A nanobody against a bacterial outer membrane lipoprotein-sorting protein

Our target is a bacterial outer membrane lipoprotein-sorting protein, or possibly one domain of it: MELNEIMNELKSLGTERTKKIYISNGAKEPVFGVTISAMKPIFKKIKYNQPLAEQLYATGNYDAMYLAGMIAKKN

Our starting nanobody, numbered sequentially rather than by an antibody scheme, is: EVQLVESGGGLVQTGGSLRLSCTASGSISSFNLMGWYRQVPGTQYELVAGILSSGGTRYEDSVKGRFTISRDNAKNTLYLQMNSLKPEDTGMYYCAGINSSRFRMSWGQGTQVTVSS

Backbone model:
Amino acid sequence: MELNEIMNELKSLGTERTKKIYISNGAKEPVFGVTISAMKPIFKKIKYNQPLAEQLYATGNYDAMYLAGMIAKKN
Amino acid sequence: EVQLVESGGGLVQTGGSLRLSCTASGSISSFNLMGWYRQVPGTQYELVAGILSSGGTRYEDSVKGRFTISRDNAKNTLYLQMNSLKPEDTGMYYCAGINSSRFRMSWGQGTQVTVSS
Repeated sequence: MELNEIMNELKSLGTERTKKIYISNGAKEPVFGVTISAMKPIFKKIKYNQPLAEQLYATGNYDAMYLAGMIAKKN
Repeated sequence: EVQLVESGGGLVQTGGSLRLSCTASGSISSFNLMGWYRQVPGTQYELVAGILSSGGTRYEDSVKGRFTISRDNAKNTLYLQMNSLKPEDTGMYYCAGINSSRFRMSWGQGTQVTVSS
């Protein structure tokens, strides 16, 4: 999956309810409001991809930054 | 390079509590994202709880309400308070952080959590 495809999917998985919860807990925009459970199909499909993790992190999007951590290569 | 060292794992009965600690060899303020991940051997690791330097927290649905992530920048320590533990929580728990200047993950060695029925 390419960065744009993932960002579009994260946007579609986000909800205003979850976004408001994240912001109330201290998250700062941009936030889509995607649960870890909703992200599971995405990071299970990608598994590990260090360049893509770096791109996701660089967006500054709250949900994308957490996805970056899930697909980053350990060691 | 900042090293992360986990502690606090162990064997506990269902319904019990554990507090995991992750101490950094340097300043944890260098990490924009820190988190606790868990893995059952042979599986992909999964995020249990995360915290951004801005203070935003998030939890995996199965632990929400039972686990609390926190950080103490003065002590360079990340915590995971785990209450109402279930056998499903059994696994190796890793502390991890992402460097603030560029994306680079640092991982601890892991601490085993075993929840007996």

Every structure and outcome here is a computed prediction, and none has been confirmed by experiment.

We begin with Asn32Asp + Leu33Ala, in CDR1, and the predicted call is worse. In the parent sequence, Asn32 hydrogen-bonds to the target's Tyr57 and rests against it, whereas the aspartate finds no lasting partner. Ala33 still meets the target's Tyr66, but farther away the binder's Phe103 and Met105 give up some packing. New framework contacts with the target's Lys47 and Tyr48 apparently don't compensate, so we drop both mutations.

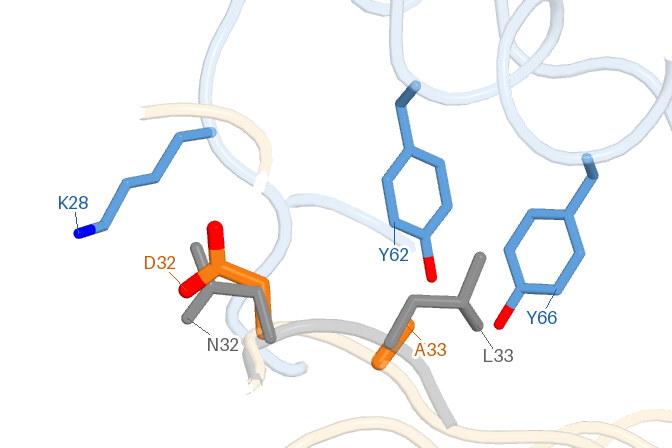
Asn32Asp + Leu33Ala near target Lys28, Tyr62 and Tyr66, with the old binder laid onto the new pose, old side chains gray, new ones orange and target residues blue. Here and below, any dashes link polar atoms that lie close in one sampled model; a bond that most other predictions lack is treated as absent in the text.

Thr57Tyr + Ile98Asp appears beneficial to predicted binding. In CDR2, the binder's residue 57 trades a backbone hydrogen bond to the target's Tyr62 for glancing contact with Asn25, Tyr62 and Tyr66. In CDR3, Asp98 only brushes the target's Tyr57, where isoleucine lay against it. The binder's Phe103 swaps packing on the target's Gln50 for a backbone hydrogen bond. These contacts don't really explain the gain, and neither mutation can claim it alone. This mutant becomes the parent sequence.

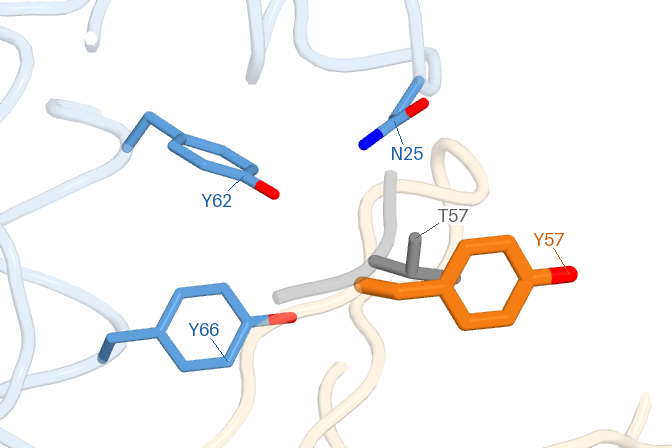
Thr57Tyr beside target Asn25, Tyr62 and Tyr66.

If the binder takes on Arg58Gly + Arg102Met, its engagement with the target will likely be impaired. Look at what Arg58 does from CDR2. It forms a salt bridge with the target's Asp63, hydrogen-bonds to Tyr22 and the backbone of Val34, and lies against Tyr22, Ile36, Tyr62 and Tyr66. Glycine offers just a backbone bond to Tyr66. Residue 102, in CDR3, skims the target's Glu54 either way, so the missing Arg58 is the likelier cause.

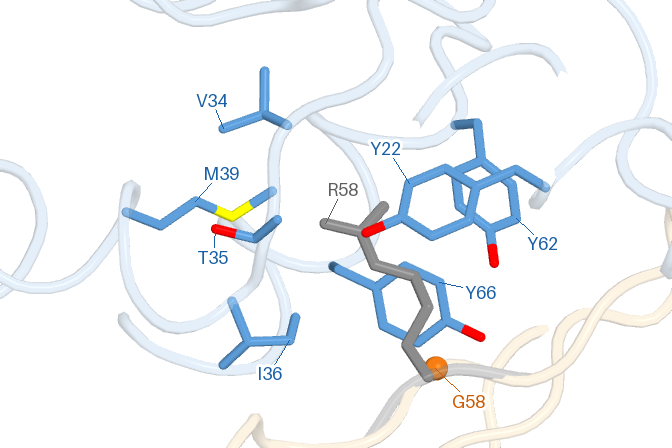
Arg58Gly among target Tyr22, Val34, Thr35, Ile36, Met39, Tyr62 and Tyr66.

For Arg102Lys + Phe103Asp, the prediction is far worse. The ring of Phe103 normally sits against the target's helical Ala53, Glu54, Tyr57 and Ala68. Aspartate hardly reaches that surface, and it brings a negative charge close to Glu54. Lys102 remains peripheral, and the binder's framework loses contacts with the target's Tyr48. I would suspect the lost ring, although the two mutations aren't separated.

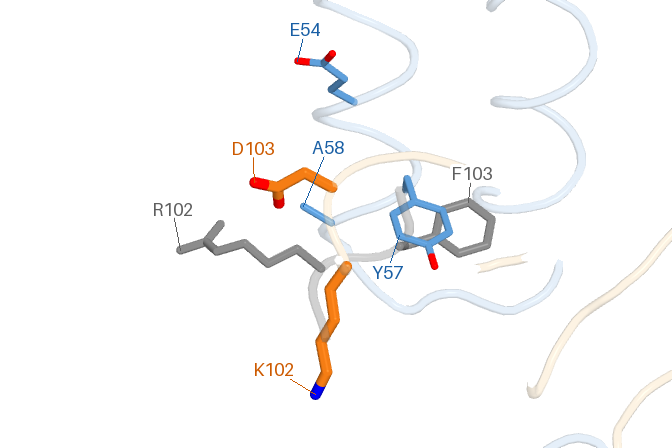
Arg102Lys + Phe103Asp near target Glu54, Tyr57 and Ala58, with the old binder laid onto the new pose.

Asn32Arg + Gly50Arg appears highly detrimental to modelled binding. In the parent sequence, Asn32 now only grazes the target's Tyr57, while Gly50, in CDR2, makes a backbone hydrogen bond to the target's Tyr66. The mutant can't be placed on the target with any confidence, so we have no new contacts to read. A charged side chain may be hard to accommodate so near Tyr66, but that is a guess.

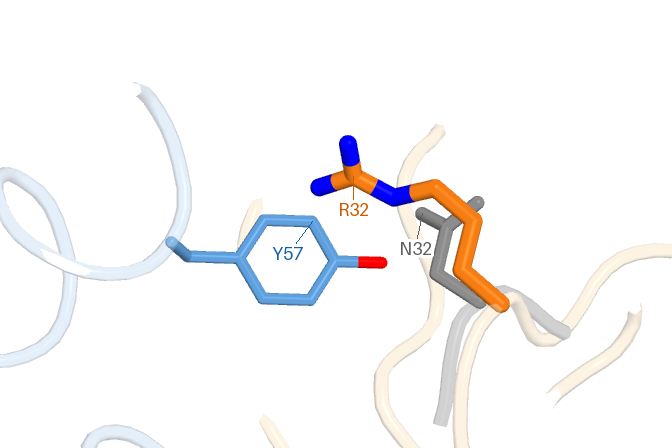
Asn32Arg near target Tyr57, with the mutant laid onto the parent's pose.

With Leu33Ala alone, engagement will likely be severely impaired. In the current parent sequence, the leucine lies against two target rings, Tyr57 and Tyr66. Alanine keeps only a faint touch on Tyr57, and a new contact between the binder's Glu46 and the target's Phe43 doesn't make up for it. Here we can assign the loss to one mutation, and I infer that this position needs hydrophobic reach.

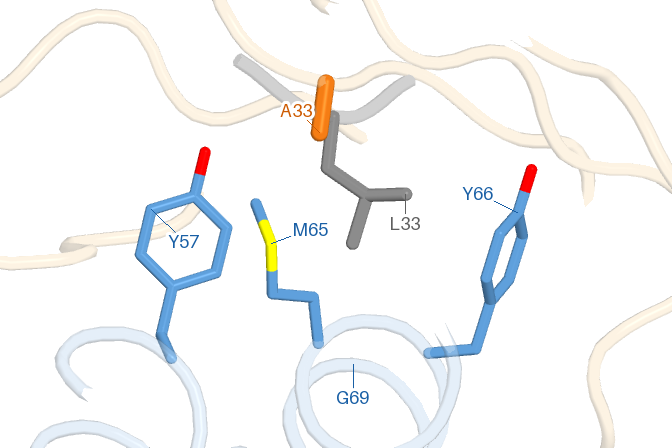
Leu33Ala with target Tyr57, Met65, Tyr66 and Gly69.

Next comes Ser54Leu + Phe103Tyr, and the computed call is far worse. In CDR2, residue 54 moves from the target's Lys28 to Gly26. Tyr103 loses the phenylalanine's close fit and merely skirts the target's Glu54, Tyr57 and Ala58. The pose shifts, and the backbones of the binder's Gly50 and Ile51 let go of the target's Tyr66. Perhaps the snug, largely nonpolar site around residue 103 has no room for a hydroxyl.

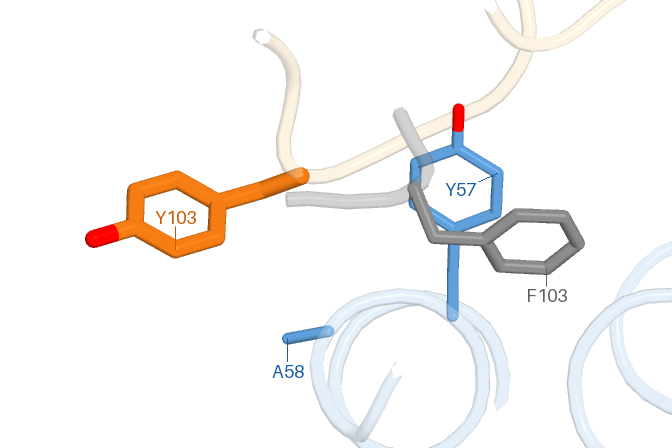
Phe103Tyr near target Tyr57 and Ala58, with the old binder laid onto the new pose.

Gly50Ala + Phe103Tyr looks very damaging to predicted binding. These mutations alter the residue whose backbone bonds to the target's Tyr66 and the ring that covers its Ala53 and Ala68, and no reliable pose emerges. Both mutants carrying Tyr103 fare badly, which strengthens our suspicion of the hydroxyl, though Ala50 could contribute too.

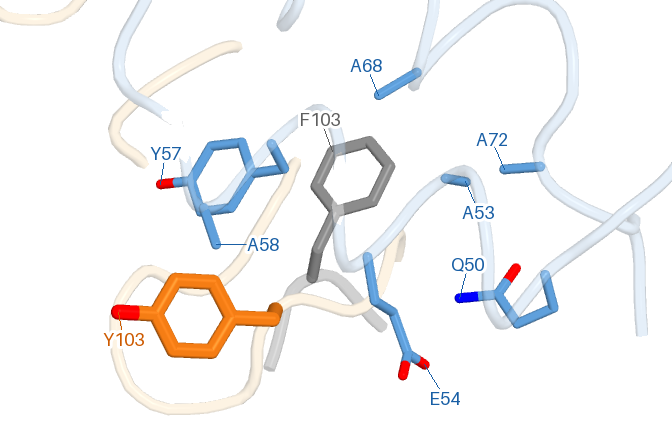
Phe103Tyr with target Gln50, Ala53, Glu54, Tyr57, Ala58, Ala68 and Ala72.

Give the binder Leu33Ala + Met105Arg, and we expect its engagement to be greatly weakened. Leu33 had covered the target's Tyr57 and Tyr66, and Met105, in CDR3, had lightly touched the target's Ala72. The mutant's position on the target is too uncertain to interpret. Since Leu33Ala is so costly by itself, we learn little about Arg105.

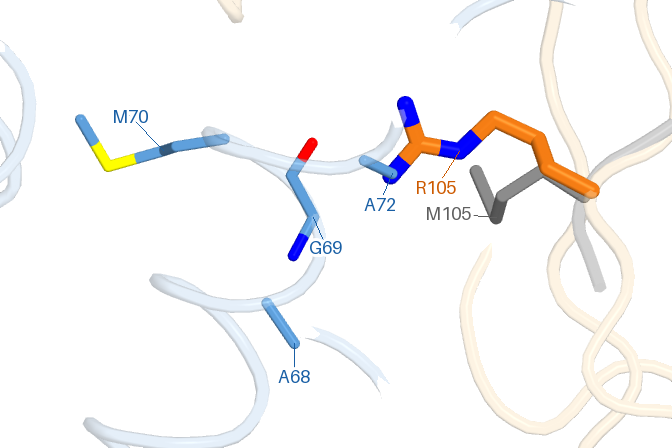
Met105Arg near target Ala68, Gly69, Met70 and Ala72, with the mutant laid onto the parent's pose.

For Leu52Ile + Ser54Leu, the predicted call is no real difference. Ile52 keeps the leucine's packing on the target's Tyr62 and Tyr66 and adds Met65, as suits a similar hydrophobic side chain. Leu54 leaves the target's Lys28 and just reaches Gly26, while a few hydrogen bonds disappear elsewhere. We keep the parent sequence. Notice that Leu54 is tolerated here, which again points to Tyr103 in their earlier pairing.

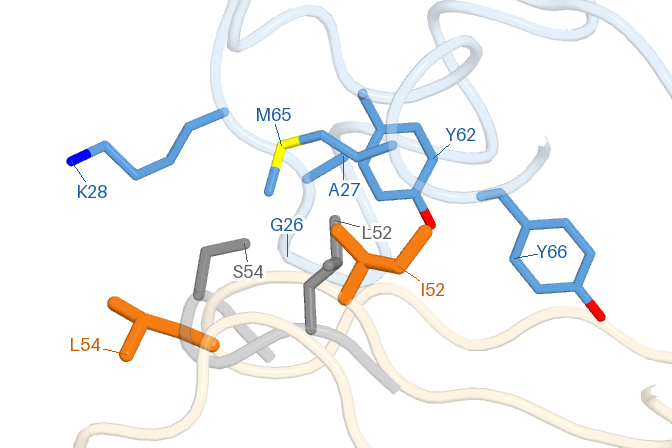
Leu52Ile + Ser54Leu with target Gly26, Ala27, Lys28, Tyr62, Met65 and Tyr66.

Ser54Lys + Gly56Ala appears inconsequential for modelled binding. Lys54 makes only slight contact with the target's Lys28, where serine sat more closely. Ala56 gives up glycine's backbone bond to the target's Tyr66 and brushes Asn25, Gly26, Ala27 and Tyr62. This edge of CDR2 seems to have some slack, but nothing is gained, and neither mutation is kept.

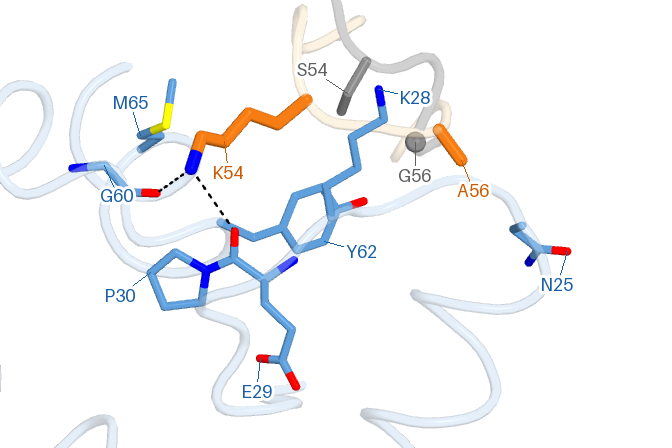
Ser54Lys + Gly56Ala with target Asn25, Lys28, Glu29, Pro30, Gly60, Tyr62 and Met65.

If the binder takes on Tyr57Asp, its engagement will likely be preserved. The binder's tyrosine only skimmed the target's Asn25, Tyr62 and Tyr66, and aspartate holds no steady contact at all. CDR2 loses some contacts with Tyr66 but gains a backbone bond to the target's Lys28. The ring therefore seems dispensable, though with no improvement the parent sequence stands.

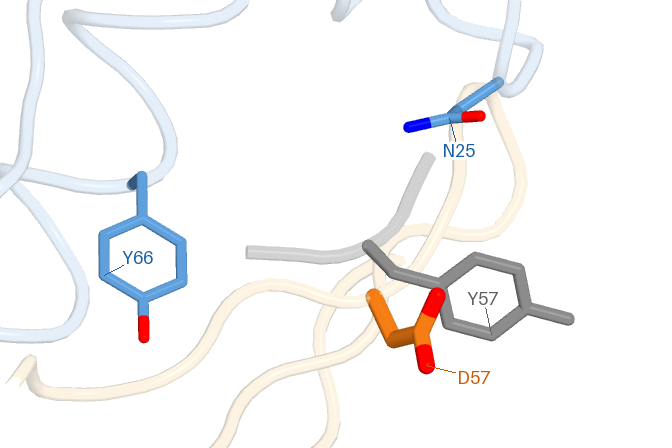
Tyr57Asp near target Asn25 and Tyr66.

Ser54Arg gets a computed call of about the same. The longer side chain exchanges serine's packing on the target's Lys28 for a hydrogen bond to the backbone of the target's Gly60. That is apparently an even trade, and we leave it aside. A new hydrogen bond need not mean a better design.

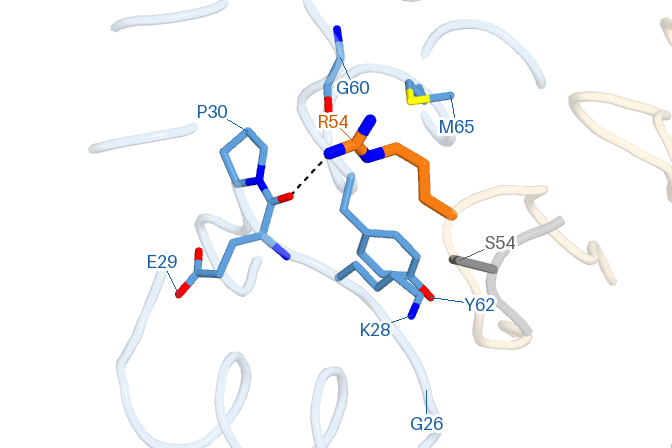
Ser54Arg with target Gly26, Lys28, Glu29, Pro30, Gly60, Tyr62 and Met65.

Ser54Asp + Gly56Arg appears strongly detrimental to predicted binding. Asp54 has no stable partner, and Arg56 presses against the target's Gly26, Ala27 and Lys28. The backbone bonds from binder residues 50, 51 and 56 to the target's Tyr66 all go, as does the packing of the binder's Leu47 on the target's Met70. Given how tolerant position 54 has been, the bulky Arg56 may be displacing CDR2, but we can't rule out the aspartate.

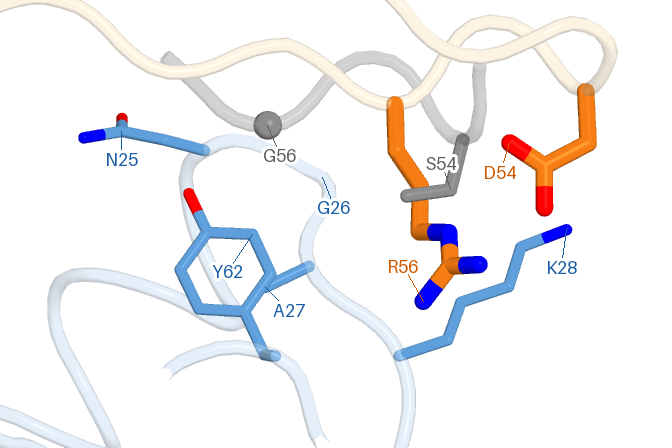
Ser54Asp + Gly56Arg with target Asn25, Gly26, Ala27, Lys28 and Tyr62.

With Gly50Tyr + Ile51Asp, engagement will likely be enhanced. Both old residues made backbone hydrogen bonds to the target's Tyr66. Now Tyr50 lays its ring against Tyr66 and hydrogen-bonds to the backbone of the target's Met65, while Asp51 makes no lasting contact. The binder's Leu47 also picks up the target's Gly69. Tyr50 is the plausible source of the gain, though it isn't tested alone, and size alone evidently doesn't explain the poor mutants carrying Arg50 or Ala50. Both mutations enter the parent sequence.

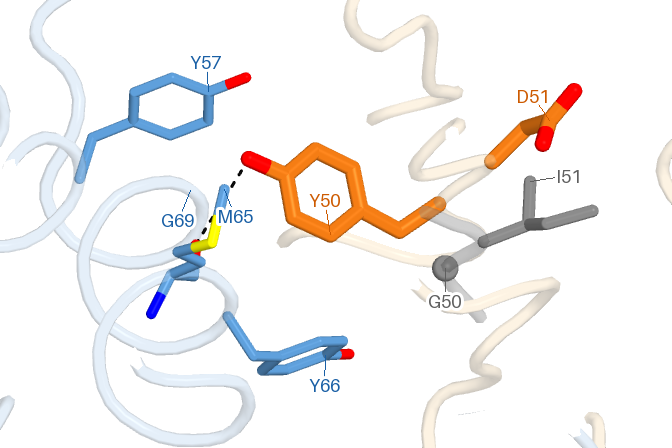
Gly50Tyr + Ile51Asp with target Tyr57, Met65, Tyr66 and Gly69.

For Arg58Ile + Arg104Val, the prediction is far worse. Isoleucine still leans on the target's Tyr62 and Tyr66, but it can't supply the salt bridge to Asp63 or the hydrogen bonds to Tyr22 and Val34. Val104, in CDR3, loses arginine's light contact with the target's Glu54, and the binder's Tyr50 loses its bond to the target's Met65. As with Gly58, the result suggests that this site needs arginine's length and charged tip.

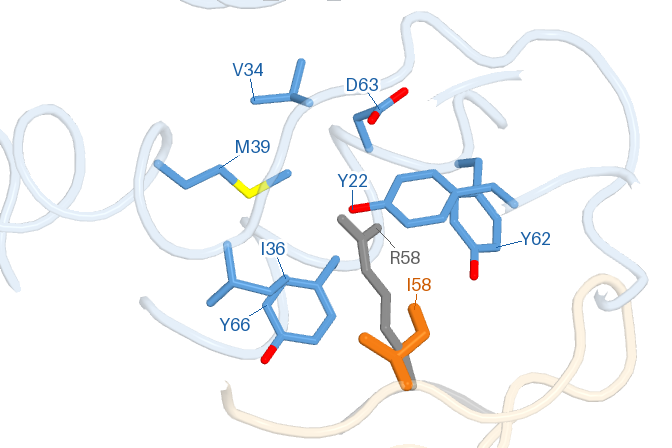
Arg58Ile among target Tyr22, Val34, Ile36, Met39, Tyr62, Asp63 and Tyr66.

Tyr57Thr appears beneficial to computed binding. It restores the binder's original residue, and both side chains make only glancing contact with the target's Tyr62. The differences lie elsewhere, as the binder's Asn32 regains its hydrogen bond to the target's Tyr57, and the binder's Gly55 makes a backbone bond to Tyr62. The smaller residue may let the loops settle better in this background. We keep it.

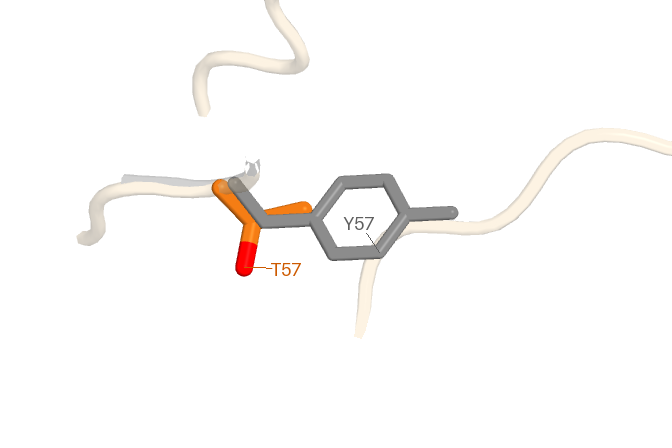
Tyr57Thr, with no target residue close enough to be drawn.

That gives us our best design, which carries Gly50Tyr + Ile51Asp + Ile98Asp and is predicted to bind far better than the starting nanobody, with a confidently modelled interface: EVQLVESGGGLVQTGGSLRLSCTASGSISSFNLMGWYRQVPGTQYELVAYDLSSGGTRYEDSVKGRFTISRDNAKNTLYLQMNSLKPEDTGMYYCAGDNSSRFRMSWGQGTQVTVSS

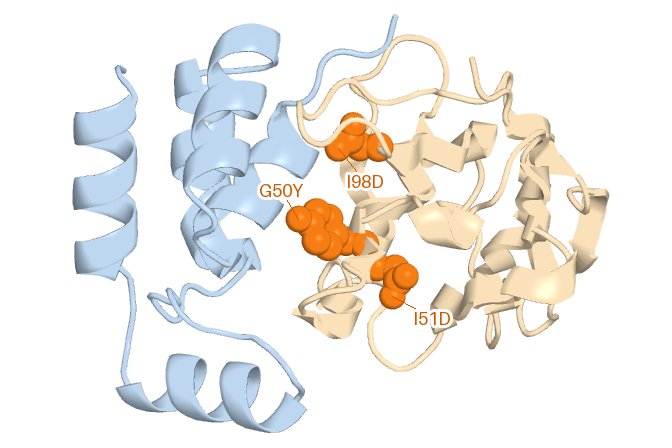
The whole final complex, with the target pale blue, the binder pale orange and the side chains that differ from the start as orange spheres.

So what does this target want? The predictions favor a binder that covers the helical surface around the target's Tyr57, Tyr62, Met65 and Tyr66. On the binder, they favor arginine at 58 to reach the target's Asp63 and Tyr22, phenylalanine at 103 against its Ala53 and Ala68, and leucine at 33 against its Tyr57. They also favor Tyr50, seen only together with Asp51, whose ring packs while its hydroxyl can bond to backbone. Leucine or isoleucine serves at 52.

Around this core, the binder's Asn32 bonds to the target's Tyr57, and its Glu60 and Arg104 pair with the target's Lys40 and Glu54. Framework residues Tyr37, Gln44, Tyr45, Leu47, Tyr94 and Trp107 extend the interface toward the target's Tyr48 and C-terminal end, although no mutant tests them. Binder position 54 accepts several side chains, and threonine is preferred to tyrosine at 57 once Tyr50 and Asp51 are present.

The predictions argue against shortening Leu33 and, with the caveat that these mutations came in pairs, against replacing Arg58, putting aspartate or tyrosine at 103, or placing arginine at 50 or 56.